# Side-chain preferences of an antibody Fv against acylphosphatase

The surface covered by the binder lay mainly on two helices of a Pseudomonadota acylphosphatase and extended onto neighbouring loops and strands. It mixed charged and polar side chains with nonpolar ones and exposed backbone. All structures and binding outcomes described here were computed rather than measured.

Target sequence: MTGVYRFRVRGRVQGVGFRQATQRRASQLGLDGWVRNLADGSVEGLAAGAPAALERLRQWLQHGPPTAWVDALDWQADAEPVEAGAGYQVRR

Starting antibody Fv: VH: EVQLVQSGAEVKKPGSSVKVSCKASGGTFSDDSFSWVRQAPGQGLEWMGVIDPGFGTTDYAQKFQGRVTITADESTSTAYMELSSLRSEDTAVYYCARSTYVPYSGAFAYWGQGTLVTVSS VL: NFMLTQPHSVSESPGKTVTISCTRSSGSIGDDYVQWYQQRPGSAPTTVIYRNNGLPSGVPDRFSGSIDSSSNSASLTISGLKTEDEADYYCQSLDIYTFDEVFGGGTKLTVL

The predicted pose of the binder on its target:
């Protein structure tokens, strides 16, 4: 059973290791997808995998790593295909 | 090529501590996580804990809380596991295991050769 | 954490098929991926299945993994058994709430 979610995180989330921390947590949760910085200072990403793992990632994204400060999280179902087993990548 | 090379076998007395090293080569050390897994003679695999060297964050199995410390030195690409207050039931082979997020996300993709720690009076 | 229960041992003749089960005690087997490891005597474990059913490079396709939600279990299936498949096999999964790694108790496969 696989879901796909797109997210966007606002706050002090760039230059604080947020993308790398997201990659590690998503990888631990067995999720595939990607995360990247946006020009407006936010971080966006896509995550695909088991519904329980996705919900756990959503909960973590509300706070991020200790060096970050999250003001808002957008979390929405998405139809974008993600290749299972491709891993979780940091994009530019 | 990814490799994990562990320090040699140790014989310890009850009540002492042991520190086992795991030197990683290949890949990017700070991109991966390193777990320690032990196996008592004739027994199964038992996860002890993990470090994410990029963040310096650790998680320990509850059984080992207060006795285990896992550290990493990025400059030498080496992970360490220290177990204190040793008892005879801590006699085991201690493995380090590396989890990469690609291509085998979620798996212990690479294992060290194991380090036998013998605790005897 | 949940437990992963495996049969203590299984045996089968060369050329035949064996299935090793891995039953999760609480929560859903589908909460995170299941991995399988092979350990030959005196050696470190090696991955034979990742992410429920993926095959690492170099693992023969006679190894396969599956999930059964109704029995809350994972299975490792080895077809065309060879004597070199004689080993201990462990399933493993992450507890997504504690981030602890959980291993099954292990299964000794004997090829007769």
């Amino acid at each position: 059973m696989t879901g796909v979610y797109r997210f966007r995180v606002r706050g002090r989330v760039q230059g604080v290791g947020f993308r790398q921390a997201t990659q590690r947590r998503a990888s631990q949760l067995g999720l595939d997808g990607w995360v990247r910085n946006l020009a407006d200072g936010s971080v966006e990403g896509l995550a695909a995998g088991a519904p329980a793992a996705l919900e756990r990632l959503r909960q973590w994204l509300q706070h991020g790593p200790p060096t970050a400060w999250v003001d808002a999280l957008d979390w929405q179902a998405d139809a974008e295909p993600v290749e299972a087993g491709a891993g979780y990548q940091v994009r530019r | 090529e990814v490799q994990l090379v562990q320090s040699g076998a140790e014989v310890k007395k009850p009540g002492s501590s042991v520190k086992v090293s795991c030197k990683a080569s290949g890949g990017t050390f700070s991109d991966d996580s390193f777990s320690w897994v032990r196996q008592a003679p004739g027994q199964g695999l038992e996860w002890m804990g993990v470090i994410d060297p990029g963040f310096g964050t650790t998680d320990y199995a509850q059984k080992f809380q207060g006795r285990v410390t896992i550290t990493a030195d990025e400059s030498t690409s080496t992970a360490y596991m220290e177990l204190s207050s040793l008892r005879s039931e801590d006699t085991a082979v201690y493995y380090c295991a590396r989890s990469t997020y690609v291509p085998y996300s979620g798996a212990f993709a690479y294992w060290g050769q194991g380090t036998l720690v013998t605790v005897s009076s | 954490n949940f437990m992963l229960t495996q049969p203590h041992s299984v045996s089968e003749s060369p050329g035949k098929t064996v299935t090793i089960s891995c039953t999760r005690s609480s929560g859903s087997i589908g909460d995170d991926y299941v991995q399988w490891y092979q350990q030959r005597p005196g050696s470190a474990p090696t991955t034979v299945i990742y992410r429920n059913n993926g095959l690492p490079s170099g693992v023969p396709d006679r190894f396969s993994g599956s999930i059964d939600s109704s029995s809350n279990s994972a299975s490792l299936t080895i077809s065309g058994l060879k004597t070199e498949d004689e080993a201990d096999y462990y399933c493993q999964s992450l507890d997504i709430y504690t981030f602890d790694e959980v291993f099954g108790g292990g299964t000794k496969l004997t090829v007769l």

The prefixes H: and L: mark the binder's heavy and light chains, and unprefixed residues belong to the target. Numbering is sequential along each chain and follows no antibody scheme. Each variant was built on and compared with the working design, the best ranked up to that point.

## 1. F to L at position L:99

Swapping F to L at position L:99, in CDR-L3, weakened predicted affinity. The phenylalanine had rested against R25, L29 and R56, whereas the leucine variant could not be placed reliably. A broad ring may have suited the surface formed by L29 and the arginine stems. The starting Fv remained the working design.

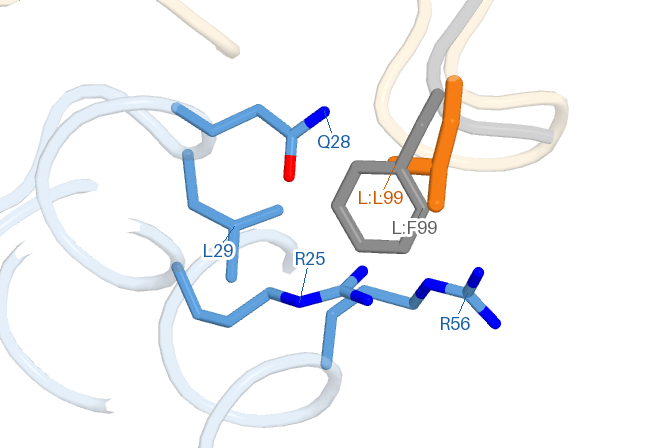
F to L at position L:99, with the old side chain gray, the new one orange and target residues R25, Q28, L29 and R56 blue. Dashes in these pictures mark polar contacts in a single prediction; only those that persist from model to model count as bonds in the text.

## 2. D to W at position L:32

The swap of D to W at position L:32, in CDR-L1, left the Fv a weaker predicted binder and was dropped. Aspartate had lain against L29, but tryptophan yielded no dependable binding geometry. The indole was possibly too bulky for this site.

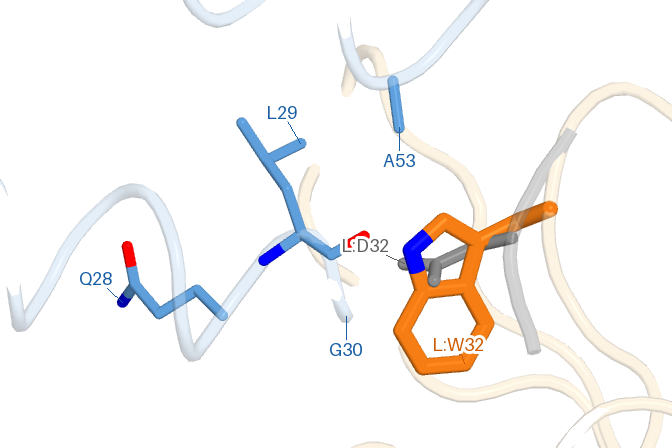
D to W at position L:32, beside Q28, L29, G30 and A53.

## 3. F to R at position L:99

For modelled binding, F to R at position L:99 was detrimental. The complex became uncertain, so no new contacts could be assigned. Replacing the ring on L29 with a positive charge near R25 and R56 plausibly introduced repulsion, and phenylalanine stayed.

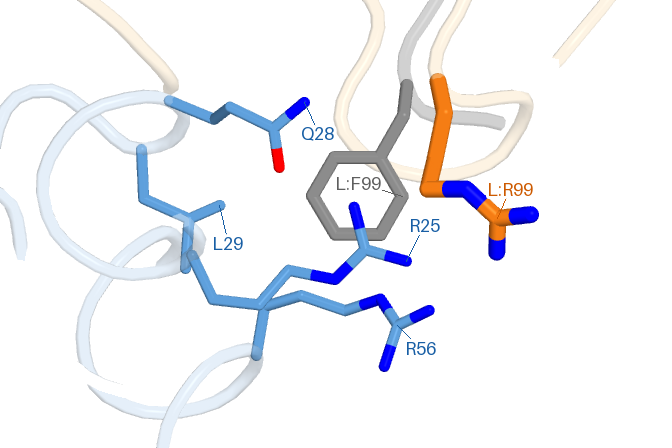
F to R at position L:99, overlaid on the earlier pose with R25, Q28, L29 and R56.

## 4. S to D at position H:33

CDR-H1 was changed from S to D at position H:33, and the predicted outcome was a large improvement in binding. Serine had made no consistent target contact, whereas aspartate formed a salt bridge with R24. Elsewhere, L:Y97 gained contact with R56 and H:F55 lost contact with A21. Pairing a carboxylate with the target's arginine probably accounted for most of the gain. This variant became the working design.

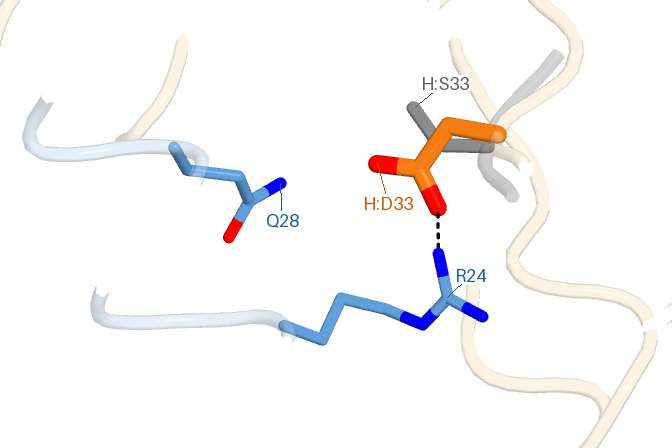
S to D at position H:33, beside R24 and Q28.

## 5. L to T at position L:94

Swapping L to T at position L:94, in CDR-L3, sharply weakened predicted affinity. Leucine had packed against Q28 and L29, and the threonine variant had no trustworthy pose. The shorter, more polar side chain presumably could not cover the same patch, and leucine was retained.

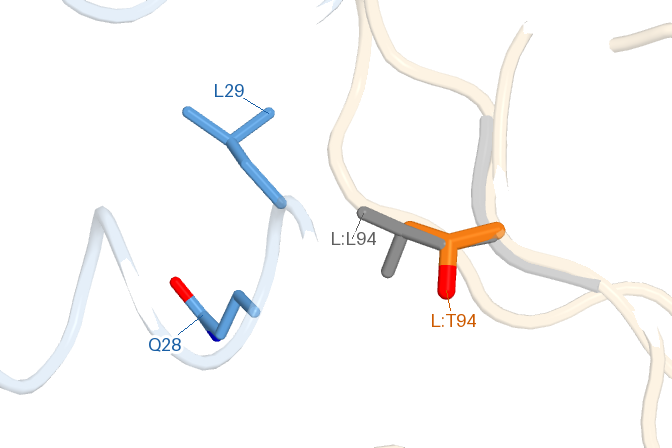
L to T at position L:94, overlaid on the earlier pose with Q28 and L29.

## 6. R to K at position L:51

The swap of R to K at position L:51, in CDR-L2, made the Fv a weaker binder in the model and was set aside. Lysine preserved arginine's salt bridge with the target's D32, while also touching G30 and hydrogen bonding to its backbone. These contacts did not explain the decline, although arginine's flat guanidinium group may pair better with the carboxylate.

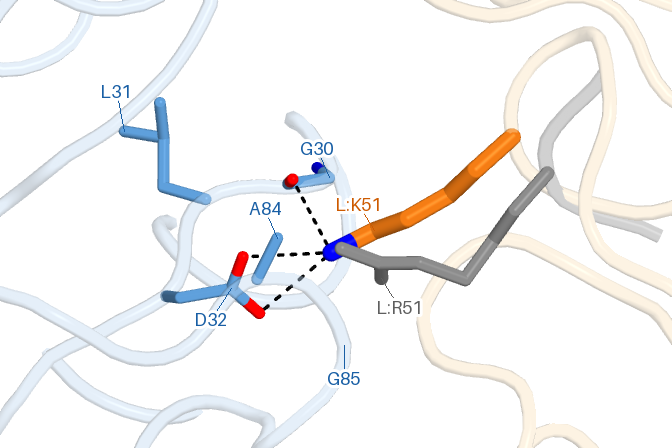
R to K at position L:51, beside target residues G30, L31, D32, A84 and G85.

## 7. R to Q at position L:51

As far as predicted binding went, R to Q at position L:51 was severely detrimental. Neutral glutamine could not reproduce the salt bridge to the target's D32, and no reliable arrangement of the complex emerged. This suggested that the positive charge mattered, and arginine stayed.

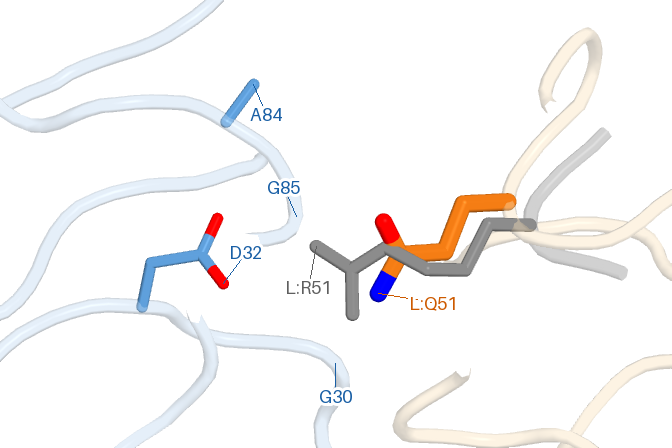
R to Q at position L:51, beside target residues G30, D32, A84 and G85.

## 8. D to N at position L:32

The binder was changed from D to N at position L:32, with essentially no change in computed binding. Asparagine kept the contact with L29 and added hydrogen bonds to the backbone of Q28 and G30.

The heavy chain also rearranged its contacts. H:D31 gained a backbone hydrogen bond with R24, and H:F55 exchanged Q20 for A21 and P65, while H:D59 lost its salt bridge with R25 and H:Y101 left Q23. Gains and losses may have cancelled, and the swap was not kept.

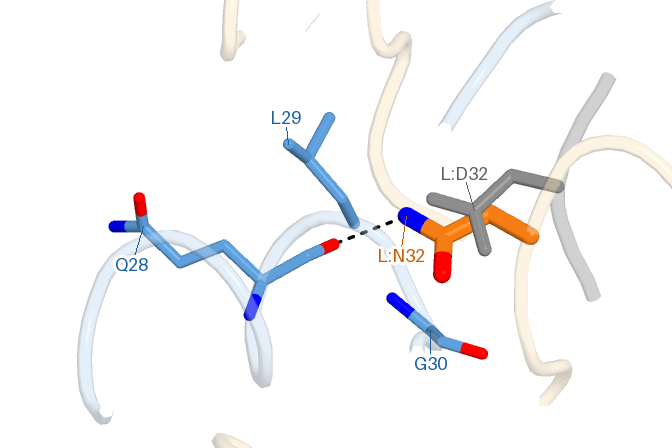
D to N at position L:32, beside Q28, L29 and G30.

## 9. Y to L at position L:33

Swapping Y to L at position L:33, in CDR-L1, improved predicted affinity. Both side chains lay against G30, and H:Y101 gained contact with R24. The local contacts offered no clear explanation, but the smaller leucine may have let the Fv settle more closely against the target. The swap was carried forward.

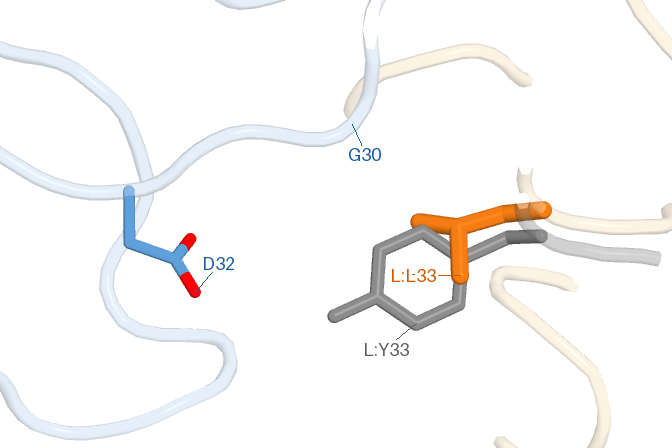
Y to L at position L:33, beside target residues G30 and D32.

## 10. T to E at position H:57

The swap of T to E at position H:57, in CDR-H2, left a weaker predicted binder and was discarded. Threonine had only grazed R24. Glutamate lay against P66 without forming a salt bridge to R24 or R25, and H:F55 regained contact with A21. An unpaired charge beside proline may have cost more than these contacts returned.

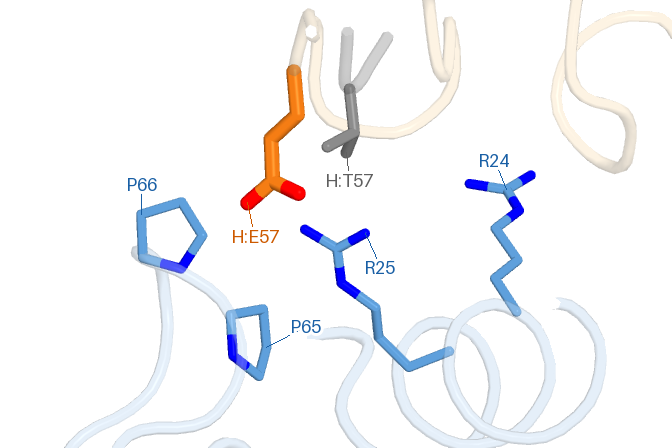
T to E at position H:57, beside R24, R25, P65 and P66.

## 11. D to T at position L:32

For computed binding, D to T at position L:32 was beneficial. Where aspartate had simply rested on L29, threonine hydrogen bonded to its backbone, and L:R51 gained contact with G85. Asparagine had also bonded to the backbone without a net gain, so threonine's compact, branched shape may have mattered, as may the newly adjacent L:L33. The swap entered the working design.

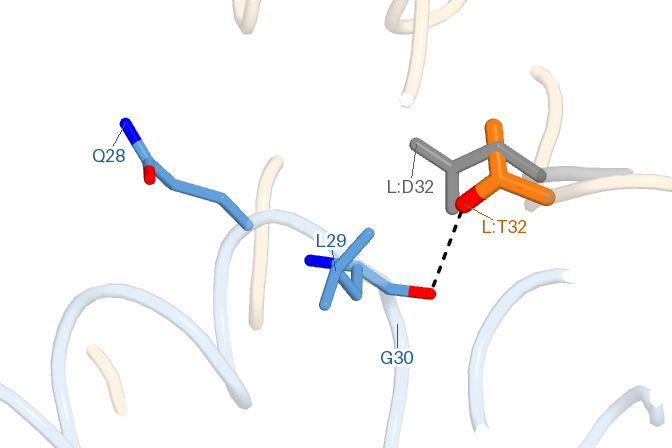
D to T at position L:32, beside Q28, L29 and G30.

## 12. F to L at position L:99

The change of F to L at position L:99 was made in the updated working design, and predicted binding declined. Phenylalanine had spanned R25, Q28, L29 and R56, whereas leucine reached only R56 and the Fv shifted on the target.

H:S30 and H:D31 gained backbone hydrogen bonds with R24, and H:D52 went from packing against that arginine to forming a salt bridge with it. Meanwhile, H:D59 lost its salt bridge with R24 and H:F55 left Q20. The new bonds apparently did not make up for the ring's coverage, and phenylalanine was retained.

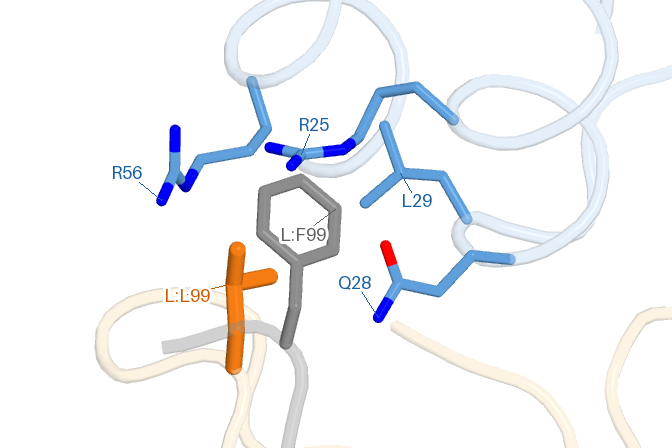
F to L at position L:99, beside R25, Q28, L29 and R56.

## 13. Y to L at position H:101

Swapping Y to L at position H:101, in CDR-H3, left predicted affinity about as it was. Leucine maintained contact with Q23 and R24 but not S27, and L:R51 lost contact with G85. Nonpolar packing against the helix therefore seemed sufficient without a ring or hydroxyl. The working design kept tyrosine.

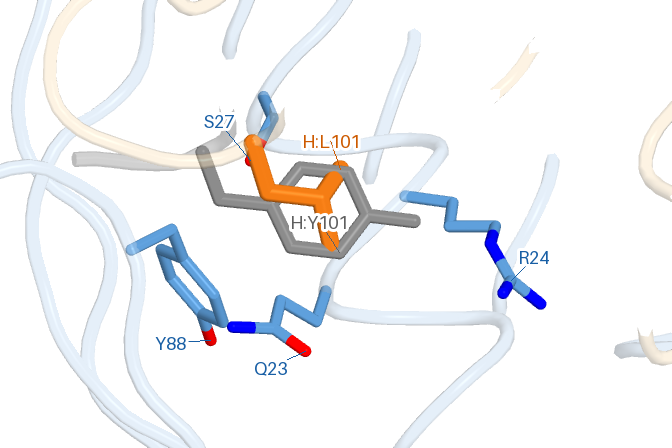
Y to L at position H:101, beside Q23, R24, S27 and Y88.

## 14. S to Y at position H:105

The swap of S to Y at position H:105, in CDR-H3, gave a predicted binder of about equal strength. Serine had only brushed S27 and L31. Tyrosine lay across S27, G30, D32, G85 and G87 of the target, hydrogen bonding to D32 and to the backbone of G85 and G87. Why this broader contact brought no gain was unclear, and serine stayed.

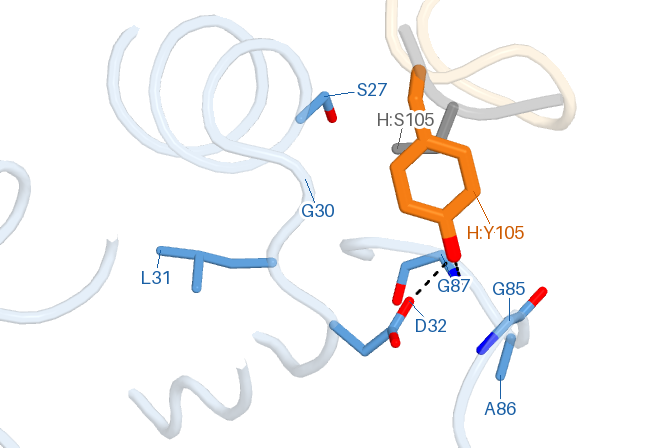
S to Y at position H:105, beside target residues S27, G30, L31, D32, G85, A86 and G87.

## 15. D to G at position L:31

In terms of modelled binding, D to G at position L:31, in CDR-L1, was detrimental. Aspartate had packed against A52, whereas glycine scarcely reached A50 and A53. Removing the side chain probably cost useful contact and may have loosened the loop. The swap was not adopted.

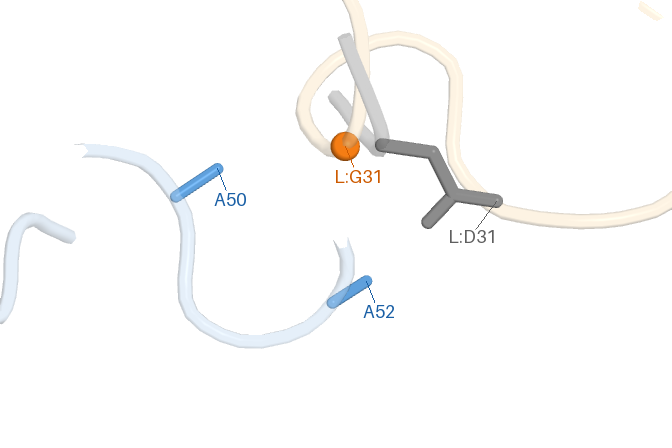
D to G at position L:31, beside A50 and A52.

## 16. S to P at position H:105

CDR-H3 was changed from S to P at position H:105, and predicted binding was essentially unchanged. Proline traded serine's marginal contacts for packing against G87, while L:R51 lost contact with G85. Together with the tyrosine result, this suggested a permissive position. The working design stayed as it was.

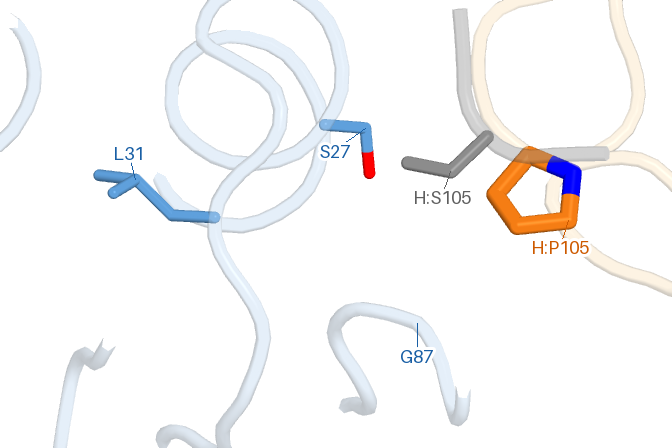
S to P at position H:105, beside target residues S27, L31 and G87.

## 17. R to L at position L:51

Swapping R to L at position L:51 greatly weakened predicted affinity. Arginine had paired with the target's D32 and touched G85, whereas leucine held no persistent target contact. A new salt bridge between H:D52 and R24 evidently did not compensate. As with lysine and glutamine, the result pointed to a need for both the charge and the shape of arginine, which was retained.

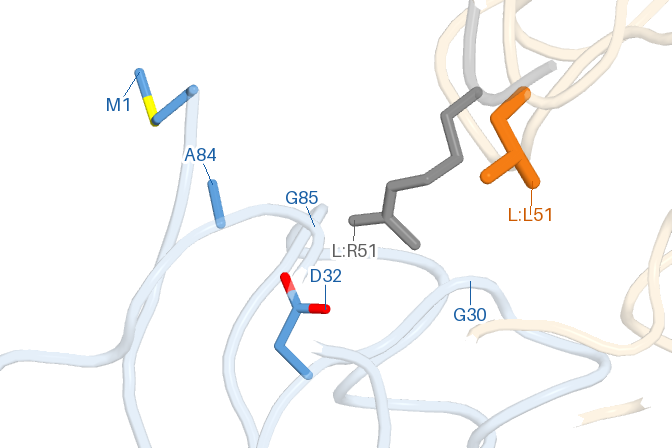
R to L at position L:51, beside target residues M1, G30, D32, A84 and G85.

## The best design and the target's preferences

Variant 11 was the best design overall, with far better predicted binding than the start and a confidently modelled interface. It combined S to D at position H:33, Y to L at position L:33 and D to T at position L:32.

Final sequence: VH: EVQLVQSGAEVKKPGSSVKVSCKASGGTFSDDDFSWVRQAPGQGLEWMGVIDPGFGTTDYAQKFQGRVTITADESTSTAYMELSSLRSEDTAVYYCARSTYVPYSGAFAYWGQGTLVTVSS VL: NFMLTQPHSVSESPGKTVTISCTRSSGSIGDTLVQWYQQRPGSAPTTVIYRNNGLPSGVPDRFSGSIDSSSNSASLTISGLKTEDEADYYCQSLDIYTFDEVFGGGTKLTVL

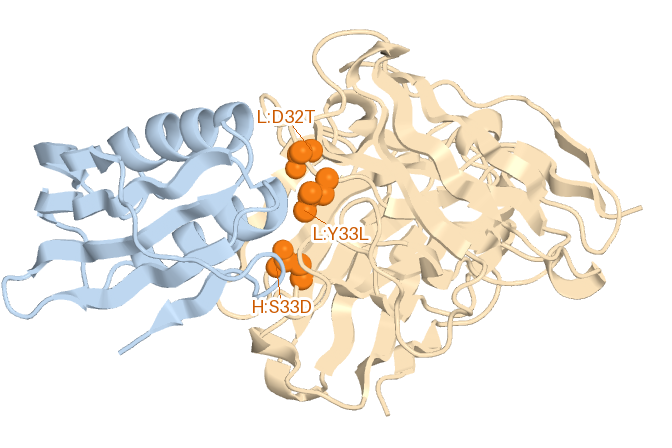
The final complex, with the target pale blue, the binder pale orange and the side chains that differ from the start as orange spheres.

The predictions favored complementary charges on either side of a nonpolar patch. Aspartate at H:33 paired with R24, alongside H:D59 at R24 and R25, while arginine at L:51 paired with the target's D32. Between them, the surface around Q28 and L29 was best served by phenylalanine at L:99 and leucine at L:94, with L:I96 packing nearby. In CDR-L1, the preferred residues were threonine at L:32 for the L29 backbone, leucine at L:33 over G30, and aspartate rather than glycine at L:31 against A52.

The predictions disfavored every tested replacement of L:R51 or L:F99, a short polar residue at L:94, a bulky ring at L:32 and glutamate at H:57. Positions H:101 and H:105 tolerated the swaps tried, but even extensive new contact at H:105 brought no predicted gain in affinity.